# Antibody mutations against a bacterial colicin/pyocin immunity protein

A helical glutamate, paired with one arginine from each antibody chain, stood out in the acidic site where the starting Fv met its target, a bacterial colicin/pyocin immunity protein.

Target sequence: MPMTYEEYLDEVTTLITEKYDLEDEAAIALVMAAQDKEYFCPHDDDPALRNLEQAHADARKLFKERQNFLA

Starting Fv: VH: EVQLQESGPGLVKPSETLSLTCTVSGFSLSDYAVSWVRQPPGKGLEWLGVMNVEGKARYNSVFKSRLTISKDNSKNQVSLKLSSVTAADTAVYYCARRQDGPGGLAYWGQGTLVTVSS VL: DIVLTQSPDSLAVSLGERATINCRASESILRFGIDPLHWFQQKPGQPPKLLIYRASTRVSGIPDRFSGSGSRTDFTLTISSLQAEDVAVYYCHQRRNNRHTFGGGTKVEIK

This is the structural model for those sequences.
């Protein structure tokens, strides 16, 4: 069963805290900032993007580029 | 198949260091964090800490001064060291991993009893 | 750290009757509209077994008599018709901030 959008944001947030040792508040802020910059907009049209491989990729990208998302 | 297995000495003397190893298979320590959880006889579950993918540990603050978690990705092993043990550290020790996606600790080792006794 | 308080500490229920277990979190655990509160069953000599994740989703293979509900700070595990094999200790669990906590456990026995 594909993840809902909210479950997907939660999974990406979880992966950021688990993999990169960010506190929950920082990981949530990063995911929210990415959402505010329309990073997740493709999910509006394609729920198949909400898979575990993509979640790992998004967690890595958001963390590695966090300076850009938080600016 | 995801599996975790704890190993180490069953008996440790007071004031010494408890040392355990969690050997994993069916997944990579480069992809998943592993937690250590213990359970004293007749008592509840106590989370001790977690080893993350990048090799950093996070600890329960109660144990932080005595606890070291480390890993070796090439050996598929996560290690636990708890120093200066007392009888209060007698417990079954588990390692566990979260399931993909939904967030619960779905994969547990069988547990290993460590008794602290002279 | 988020403290999880379970009640009752122990519960005796007749076979076929309803068992209700409560878990209260010291602060809301709601995140993105999701409550990452999990329930475990533990039988003697065994590791904990995940029953329900994200408050209300049963793990594949868990009988329909187990259900979870609640949100934010107040959560409930219900066994609608207790069976003999359901005698166990039940724990709630959360992992916000990659810092896990468990409730104190609820022992369920047959009356």
């Amino acid at each position: 069963m594909p993840m809902t959008y909210e479950e997907y944001l939660d999974e990406v947030t979880t992966l950021i805290t688990e993999k990169y040792d960010l506190e929950d508040e920082a990981a949530i802020a990063l995911v929210m900032a990415a959402q505010d910059k329309e990073y997740f907009c493709p999910h509006d049209d394609d729920p198949a993007l909400r898979n575990l491989e993509q979640a790992h990729a998004d967690a890595r990208k958001l963390f590695k580029e966090r300076q850009n998302f938080l600016a | 198949e995801v599996q975790l297995q704890e190993s180490g000495p069953g008996l440790v003397k007071p004031s010494e260091t408890l040392s355990l190893t969690c050997t994993v298979s069916g997944f990579s320590l480069s992809d998943y964090a592993v937690s250590w959880v213990r359970q004293p006889p007749g008592k509840g579950l106590e989370w001790l800490g977690v080893m993350n993918v990048e090799g950093k540990a996070r600890y329960n603050s109660v144990f932080k001064s005595r606890l070291t978690i480390s890993k070796d990705n090439s050996k598929n092993q996560v290690s636990l060291k708890l120093s200066s043990v007392t009888a209060a550290d007698t417990a079954v020790y588990y390692c566990a991993r979260r399931q993909d996606g939904p967030g619960g600790l779905a994969y547990w080792g069988q547990g290993t009893l460590v008794t602290v006794s002279s | 750290d988020i403290v999880l308080t379970q009640s009752p500490d122990s519960l005796a229920v007749s076979l076929g009757e309803r068992a209700t277990i409560n878990c209260r979190a010291s602060e809301s655990i709601l995140r993105f509209g999701i409550d990452p509160l999990h329930w475990f069953q533990q039988k003697p000599g065994q590791p904990p077994k995940l029953l329900i994740y994200r408050a209300s989703t049963r793990v594949s293979g868990i009988p329909d008599r187990f259900s979870g509900s609640g949100s934010r700070t107040d959560f409930t595990l219900t066994i609608s018709s207790l069976q003999a094999e359901d005698v166990a200790v039940y724990y709630c669990h959360q992992r916000r901030n990659n810092r896990h906590t468990f409730g104190g456990g609820t022992k369920v026995e047959i009356k």

All structures and binding changes here were predicted by a computational model, and none was observed. Numbering is sequential along each chain, and the baseline is the best design at each step.

1. Light-chain Phe32Glu/Asn98Arg replaced a ring lying against target Leu9, Asp10, Thr13, Ile28, Val31 and Met32, and an asparagine grazing Thr17 and Glu18. This sequence was predicted to bind more loosely. It could not be placed reliably, but putting a carboxylate on a largely hydrophobic patch was a plausible cost.

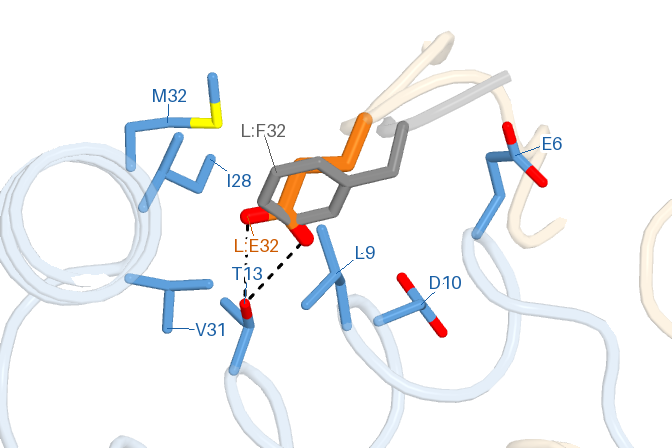
Light-chain Phe32Glu beside target Leu9, Ile28, Val31 and Met32, with the old side chain gray, the new one orange and target residues blue. Throughout, dashed lines are the polar contacts of just the one model drawn; some don't hold up in repeat predictions, and the text doesn't count them.

2. Heavy-chain Asn52Phe came with light-chain Arg31His. The asparagine had skimmed target residues 18–21, while the arginine formed salt bridges with target Asp10 and Asp24. Predicted engagement persisted about unchanged. The phenylalanine packed against target Glu18, Lys19 and Asp21, and the histidine hydrogen-bonded to Asp10 but formed neither bridge. Added packing may have offset lost charge pairing.

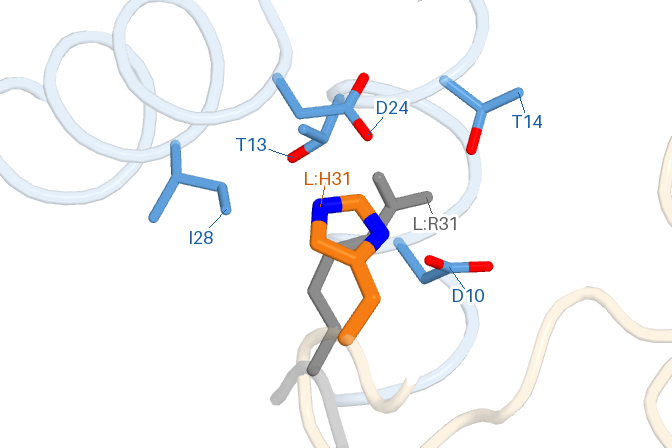
Light-chain Arg31His with target Asp10, Thr14 and Asp24.

3. Heavy-chain Arg98Lys came with light-chain Asn97Arg. The original arginine had bridged target Glu11 and Glu18, and the asparagine had hydrogen-bonded to target Glu23 and Asp24. The prediction was that the pair greatly weakened binding. No dependable structure emerged. Lysine may have spanned two carboxylates less well than arginine, or the new arginine may have crowded a close polar fit.

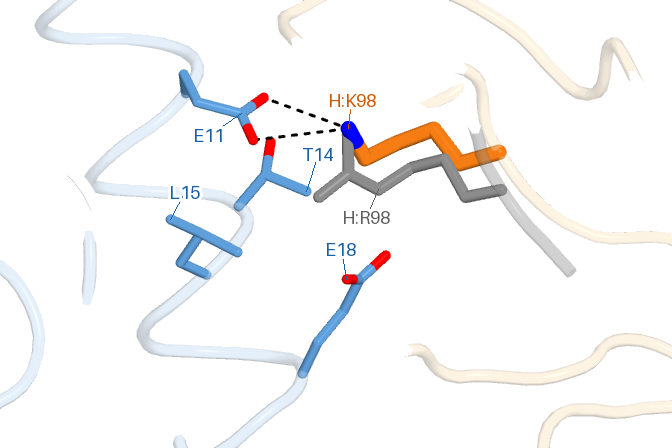
Heavy-chain Arg98Lys with target Glu11 and Glu18.

4. Heavy-chain Val53Ile lengthened a side chain resting on target Lys19. When it was introduced, predicted binding improved greatly, and this mutant became the baseline. Isoleucine packed against both target Glu18 and Lys19 and made a backbone-to-backbone hydrogen bond with Glu18. The extra carbon probably seated the loop better against the end of the target helix.

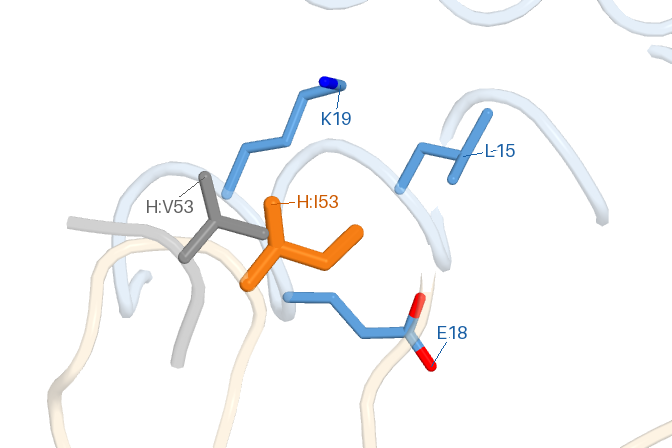
Heavy-chain Val53Ile with target Leu15, Glu18 and Lys19.

5. Light-chain Asn98Asp put a charge on a residue in marginal contact with target Thr17 and Glu18. Relative to the baseline, it weakened the modelled association. The aspartate gained a backbone hydrogen bond to target Asp24 but brought the two acids close together. Repulsion may explain why light-chain Arg31 lost its bridge to that residue and light-chain Asn97 lost hydrogen bonds nearby.

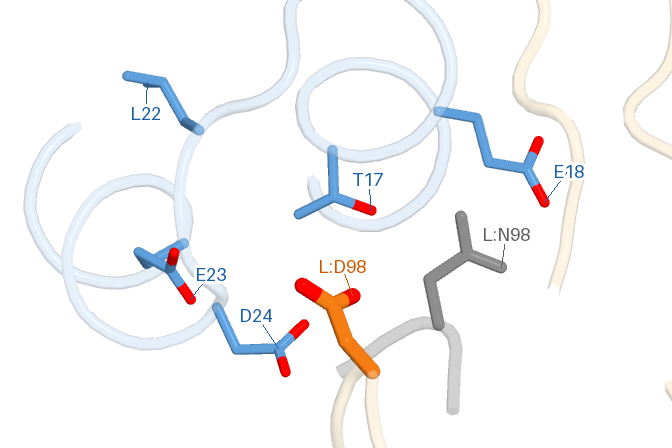
Light-chain Asn98Asp with target Thr17, Glu23 and Asp24.

6. Heavy-chain Asn52Leu/Ile53Tyr changed two residues lying against target Glu18, the isoleucine also touching Lys19. Versus the baseline, this mutant was predicted to be about as good a binder. Leucine reached target Asp21, while tyrosine kept the backbone bond, reached Leu15 and added a hydrogen bond to Glu18. Losses elsewhere, including light-chain Phe32 against target Met32, perhaps cancelled these gains.

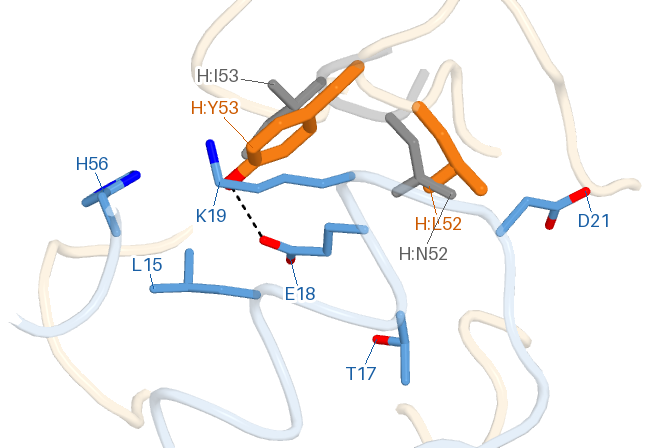
Heavy-chain Asn52Leu/Ile53Tyr with target Leu15, Glu18, Lys19 and Asp21.

7. Heavy-chain Arg58Lys/Pro102Glu replaced an arginine bridging target Asp21 and Glu23, and a proline resting on target Met3, Glu7 and Asp10. The resulting sequence bound more loosely in the model. Lysine kept both salt bridges but lost the hydrogen bonds to the backbone of target Asp21 and Leu22, and the glutamate only brushed Glu11. Either the missing bonds or the lost proline packing could have been responsible.

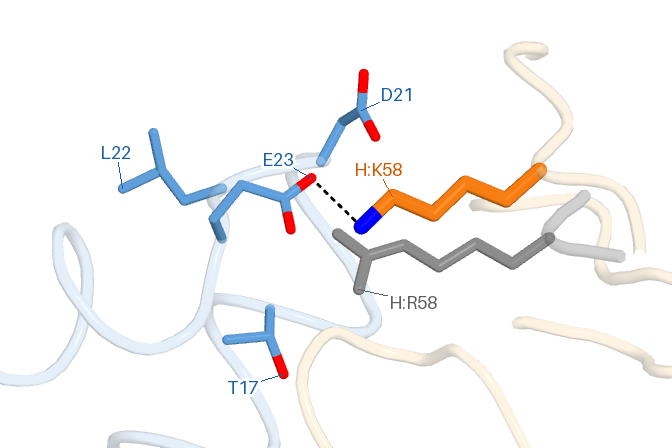
Heavy-chain Arg58Lys with target Asp21, Leu22 and Glu23.

8. Heavy-chain Glu54Gln neutralized a side chain that lay against target Lys19. Predicted engagement waned sharply. Glutamine still touched that lysine and added target Tyr20, while heavy-chain Arg58 lost its bond to the target Leu22 backbone. Weaker attraction to the lysine was possible, but the contacts did not explain so large a drop.

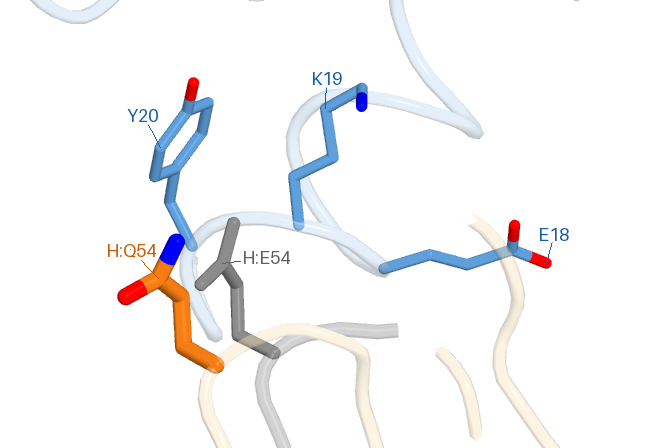
Heavy-chain Glu54Gln with target Glu18, Lys19 and Tyr20.

9. Heavy-chain Glu54Arg/Gly101His changed the same glutamate beside target Lys19, along with a glycine that skirted target Met3, Glu11 and Leu52. The computed result was much weaker binding. Arginine lay against target Lys19 and Tyr20, and histidine found no lasting partner. A positive charge beside the lysine, or bulk replacing a flexible glycine, may have hurt.

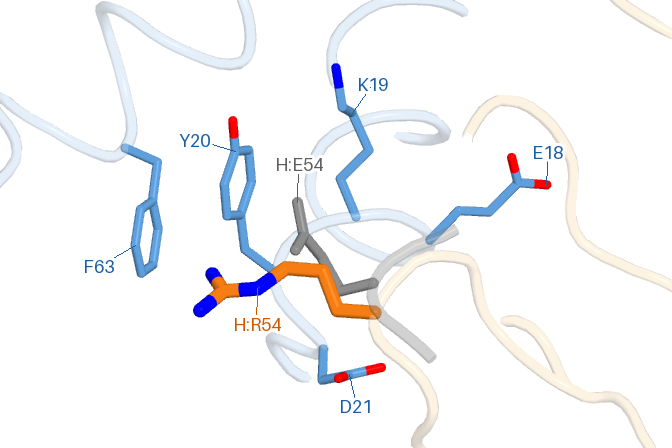
Heavy-chain Glu54Arg with target Lys19, Tyr20 and Asp21.

10. Heavy-chain Glu54Ser shortened the residue next to target Lys19. With serine in place, predicted binding improved, and the mutant became the baseline. Serine kept that contact, hydrogen-bonded to target Asp21 and formed a backbone-to-backbone bond with Glu18. Since glutamine had also removed the charge, shortness was the likelier advantage, perhaps letting the loop settle closer.

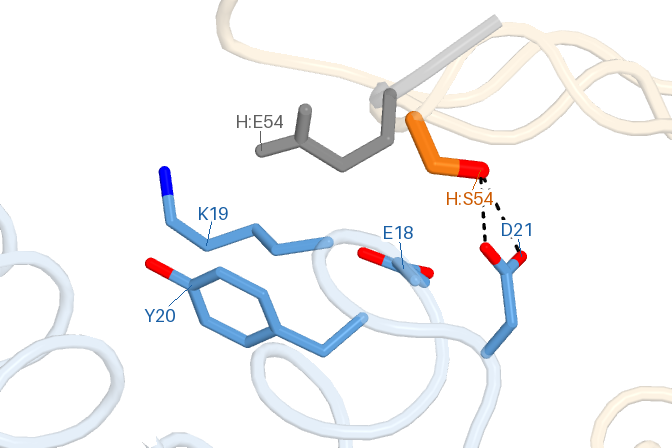
Heavy-chain Glu54Ser with target Glu18, Lys19 and Asp21.

11. Heavy-chain Arg98Glu reversed the charge that paired with target Glu11 and Glu18. Compared with the baseline, it greatly weakened the predicted association. Both bridges vanished, and the new carboxylate sat near target Glu18. Attraction had probably turned into repulsion, in a mutant that isolated this position.

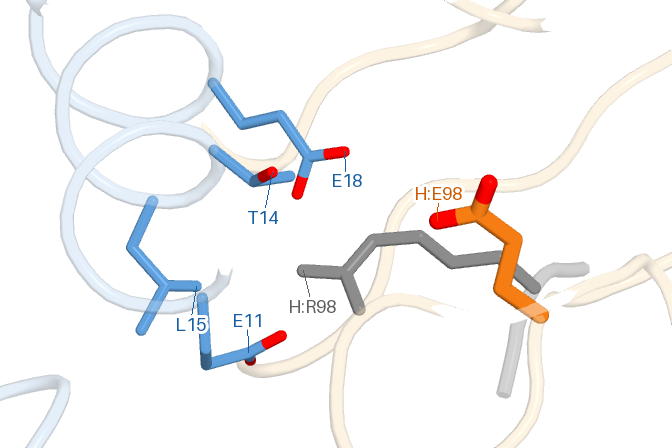
Heavy-chain Arg98Glu with target Glu11 and Glu18.

12. Light-chain Ile29Leu altered a residue with no persistent target contact. The mutant was expected to bind about as well as the baseline. Leucine likewise stayed off the target, so the change in branching probably mattered little.

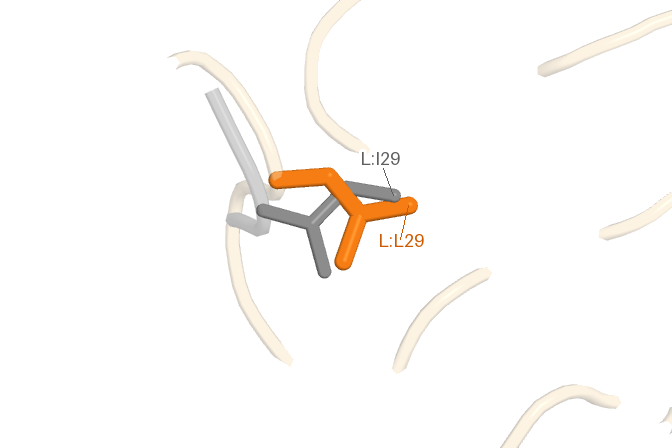
Light-chain Ile29Leu, with no target residue near enough to draw.

13. Heavy-chain Asp31Ser removed an acid that only grazed target His56. This sequence bound with essentially unchanged tightness in the model. Serine made the same glancing contact, suggesting that this peripheral side chain contributed little.

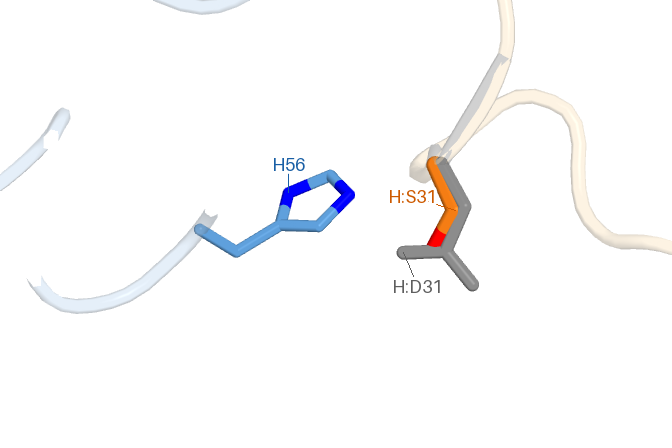
Heavy-chain Asp31Ser with target His56.

14. Heavy-chain Asp100Asn neutralized an acid that rested on target Leu52, close to the like-charged Glu11. Computed engagement stayed about level. Asparagine removed that repulsion but scarcely reached the leucine, and heavy-chain Gly101 lost its backbone bond to target Glu11. These effects may have balanced.

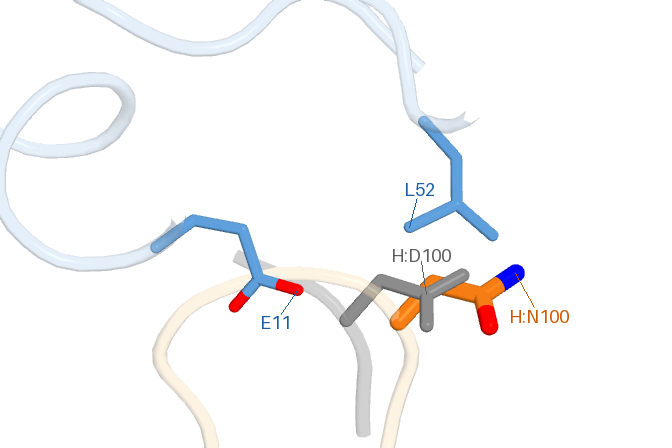
Heavy-chain Asp100Asn with target Glu11 and Leu52.

15. Light-chain Arg95Phe replaced an arginine that had bridged target Glu18 at the start but only brushed Thr14 in this baseline. The prediction was that binding remained much the same. Phenylalanine made no stable contact, and by this stage there was apparently little at this position to lose.

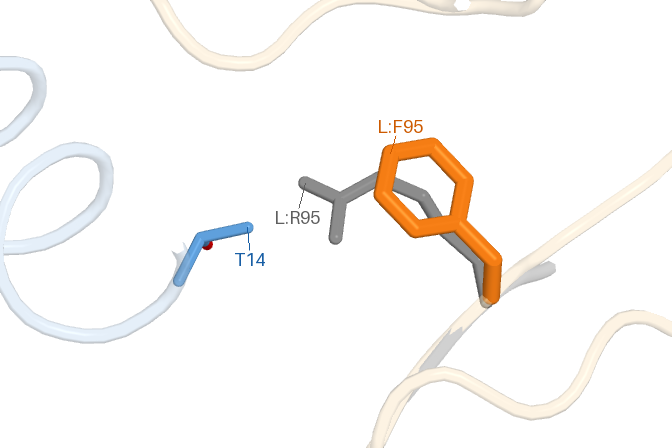
Light-chain Arg95Phe with target Thr14.

16. Heavy-chain Ser54Asp/Asp100Phe replaced the serine bonded to target Glu18 and Asp21, and the aspartate beside target Glu11 and Leu52. When the pair was introduced, predicted binding improved, and both mutations were kept. Phenylalanine spread across target Met3, Glu11, Asn51, Leu52 and Ala55. The new aspartate retained the backbone bond to target Glu18 and bonded to the Asp21 backbone, despite their like charges. The broader aromatic packing was a plausible source of the gain, but neither mutation was tested alone.

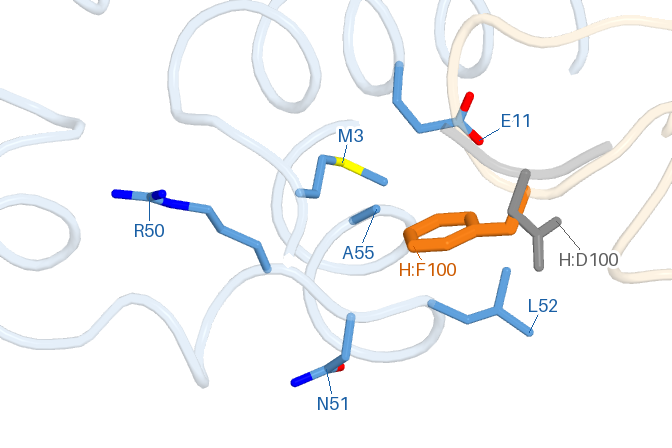
Heavy-chain Asp100Phe with target Met3, Glu11, Asn51, Leu52 and Ala55.

The best design overall carried heavy-chain Val53Ile/Glu54Asp/Asp100Phe with an unchanged light chain. It was predicted to bind far better than the starting Fv, and its interface was modelled with confidence.

Final Fv: VH: EVQLQESGPGLVKPSETLSLTCTVSGFSLSDYAVSWVRQPPGKGLEWLGVMNIDGKARYNSVFKSRLTISKDNSKNQVSLKLSSVTAADTAVYYCARRQFGPGGLAYWGQGTLVTVSS VL: DIVLTQSPDSLAVSLGERATINCRASESILRFGIDPLHWFQQKPGQPPKLLIYRASTRVSGIPDRFSGSGSRTDFTLTISSLQAEDVAVYYCHQRRNNRHTFGGGTKVEIK

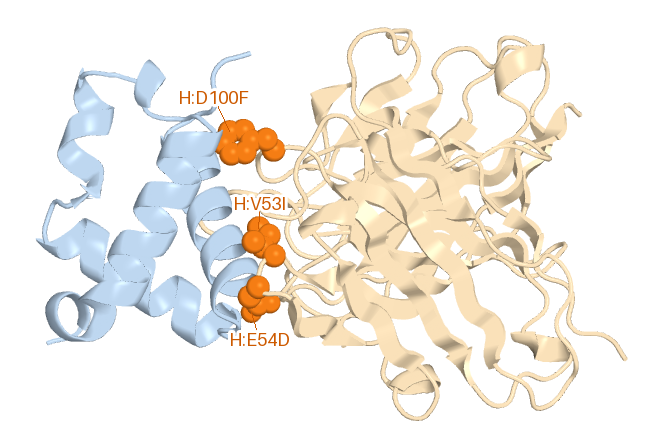
The final complex, with the target pale blue, the binder pale orange and the side chains of heavy-chain Val53Ile/Glu54Asp/Asp100Phe as orange spheres.

The predictions favored a binder that met this target's acids with arginines. The clearest case was heavy-chain Arg98, between target Glu11 and Glu18. Heavy-chain Arg58 held target Asp21 and Glu23, and lysine fared worse at both positions, though only in double mutants. Target Asp24 was held by light-chain Arg31, Arg96 and Asn97, although the first could become histidine in one double mutant without net loss.

The model also favored hydrophobic packing around these charges: isoleucine over valine at heavy-chain 53 and, on evidence from paired mutations, phenylalanine at light-chain 32 by target Val31 and Met32 and at heavy-chain 100 by target Leu52. Heavy-chain 54 did best with a short polar side chain, serine or aspartate. The choices to avoid were glutamine and probably arginine there, and acids at heavy-chain 98, light-chain 98 and probably light-chain 32.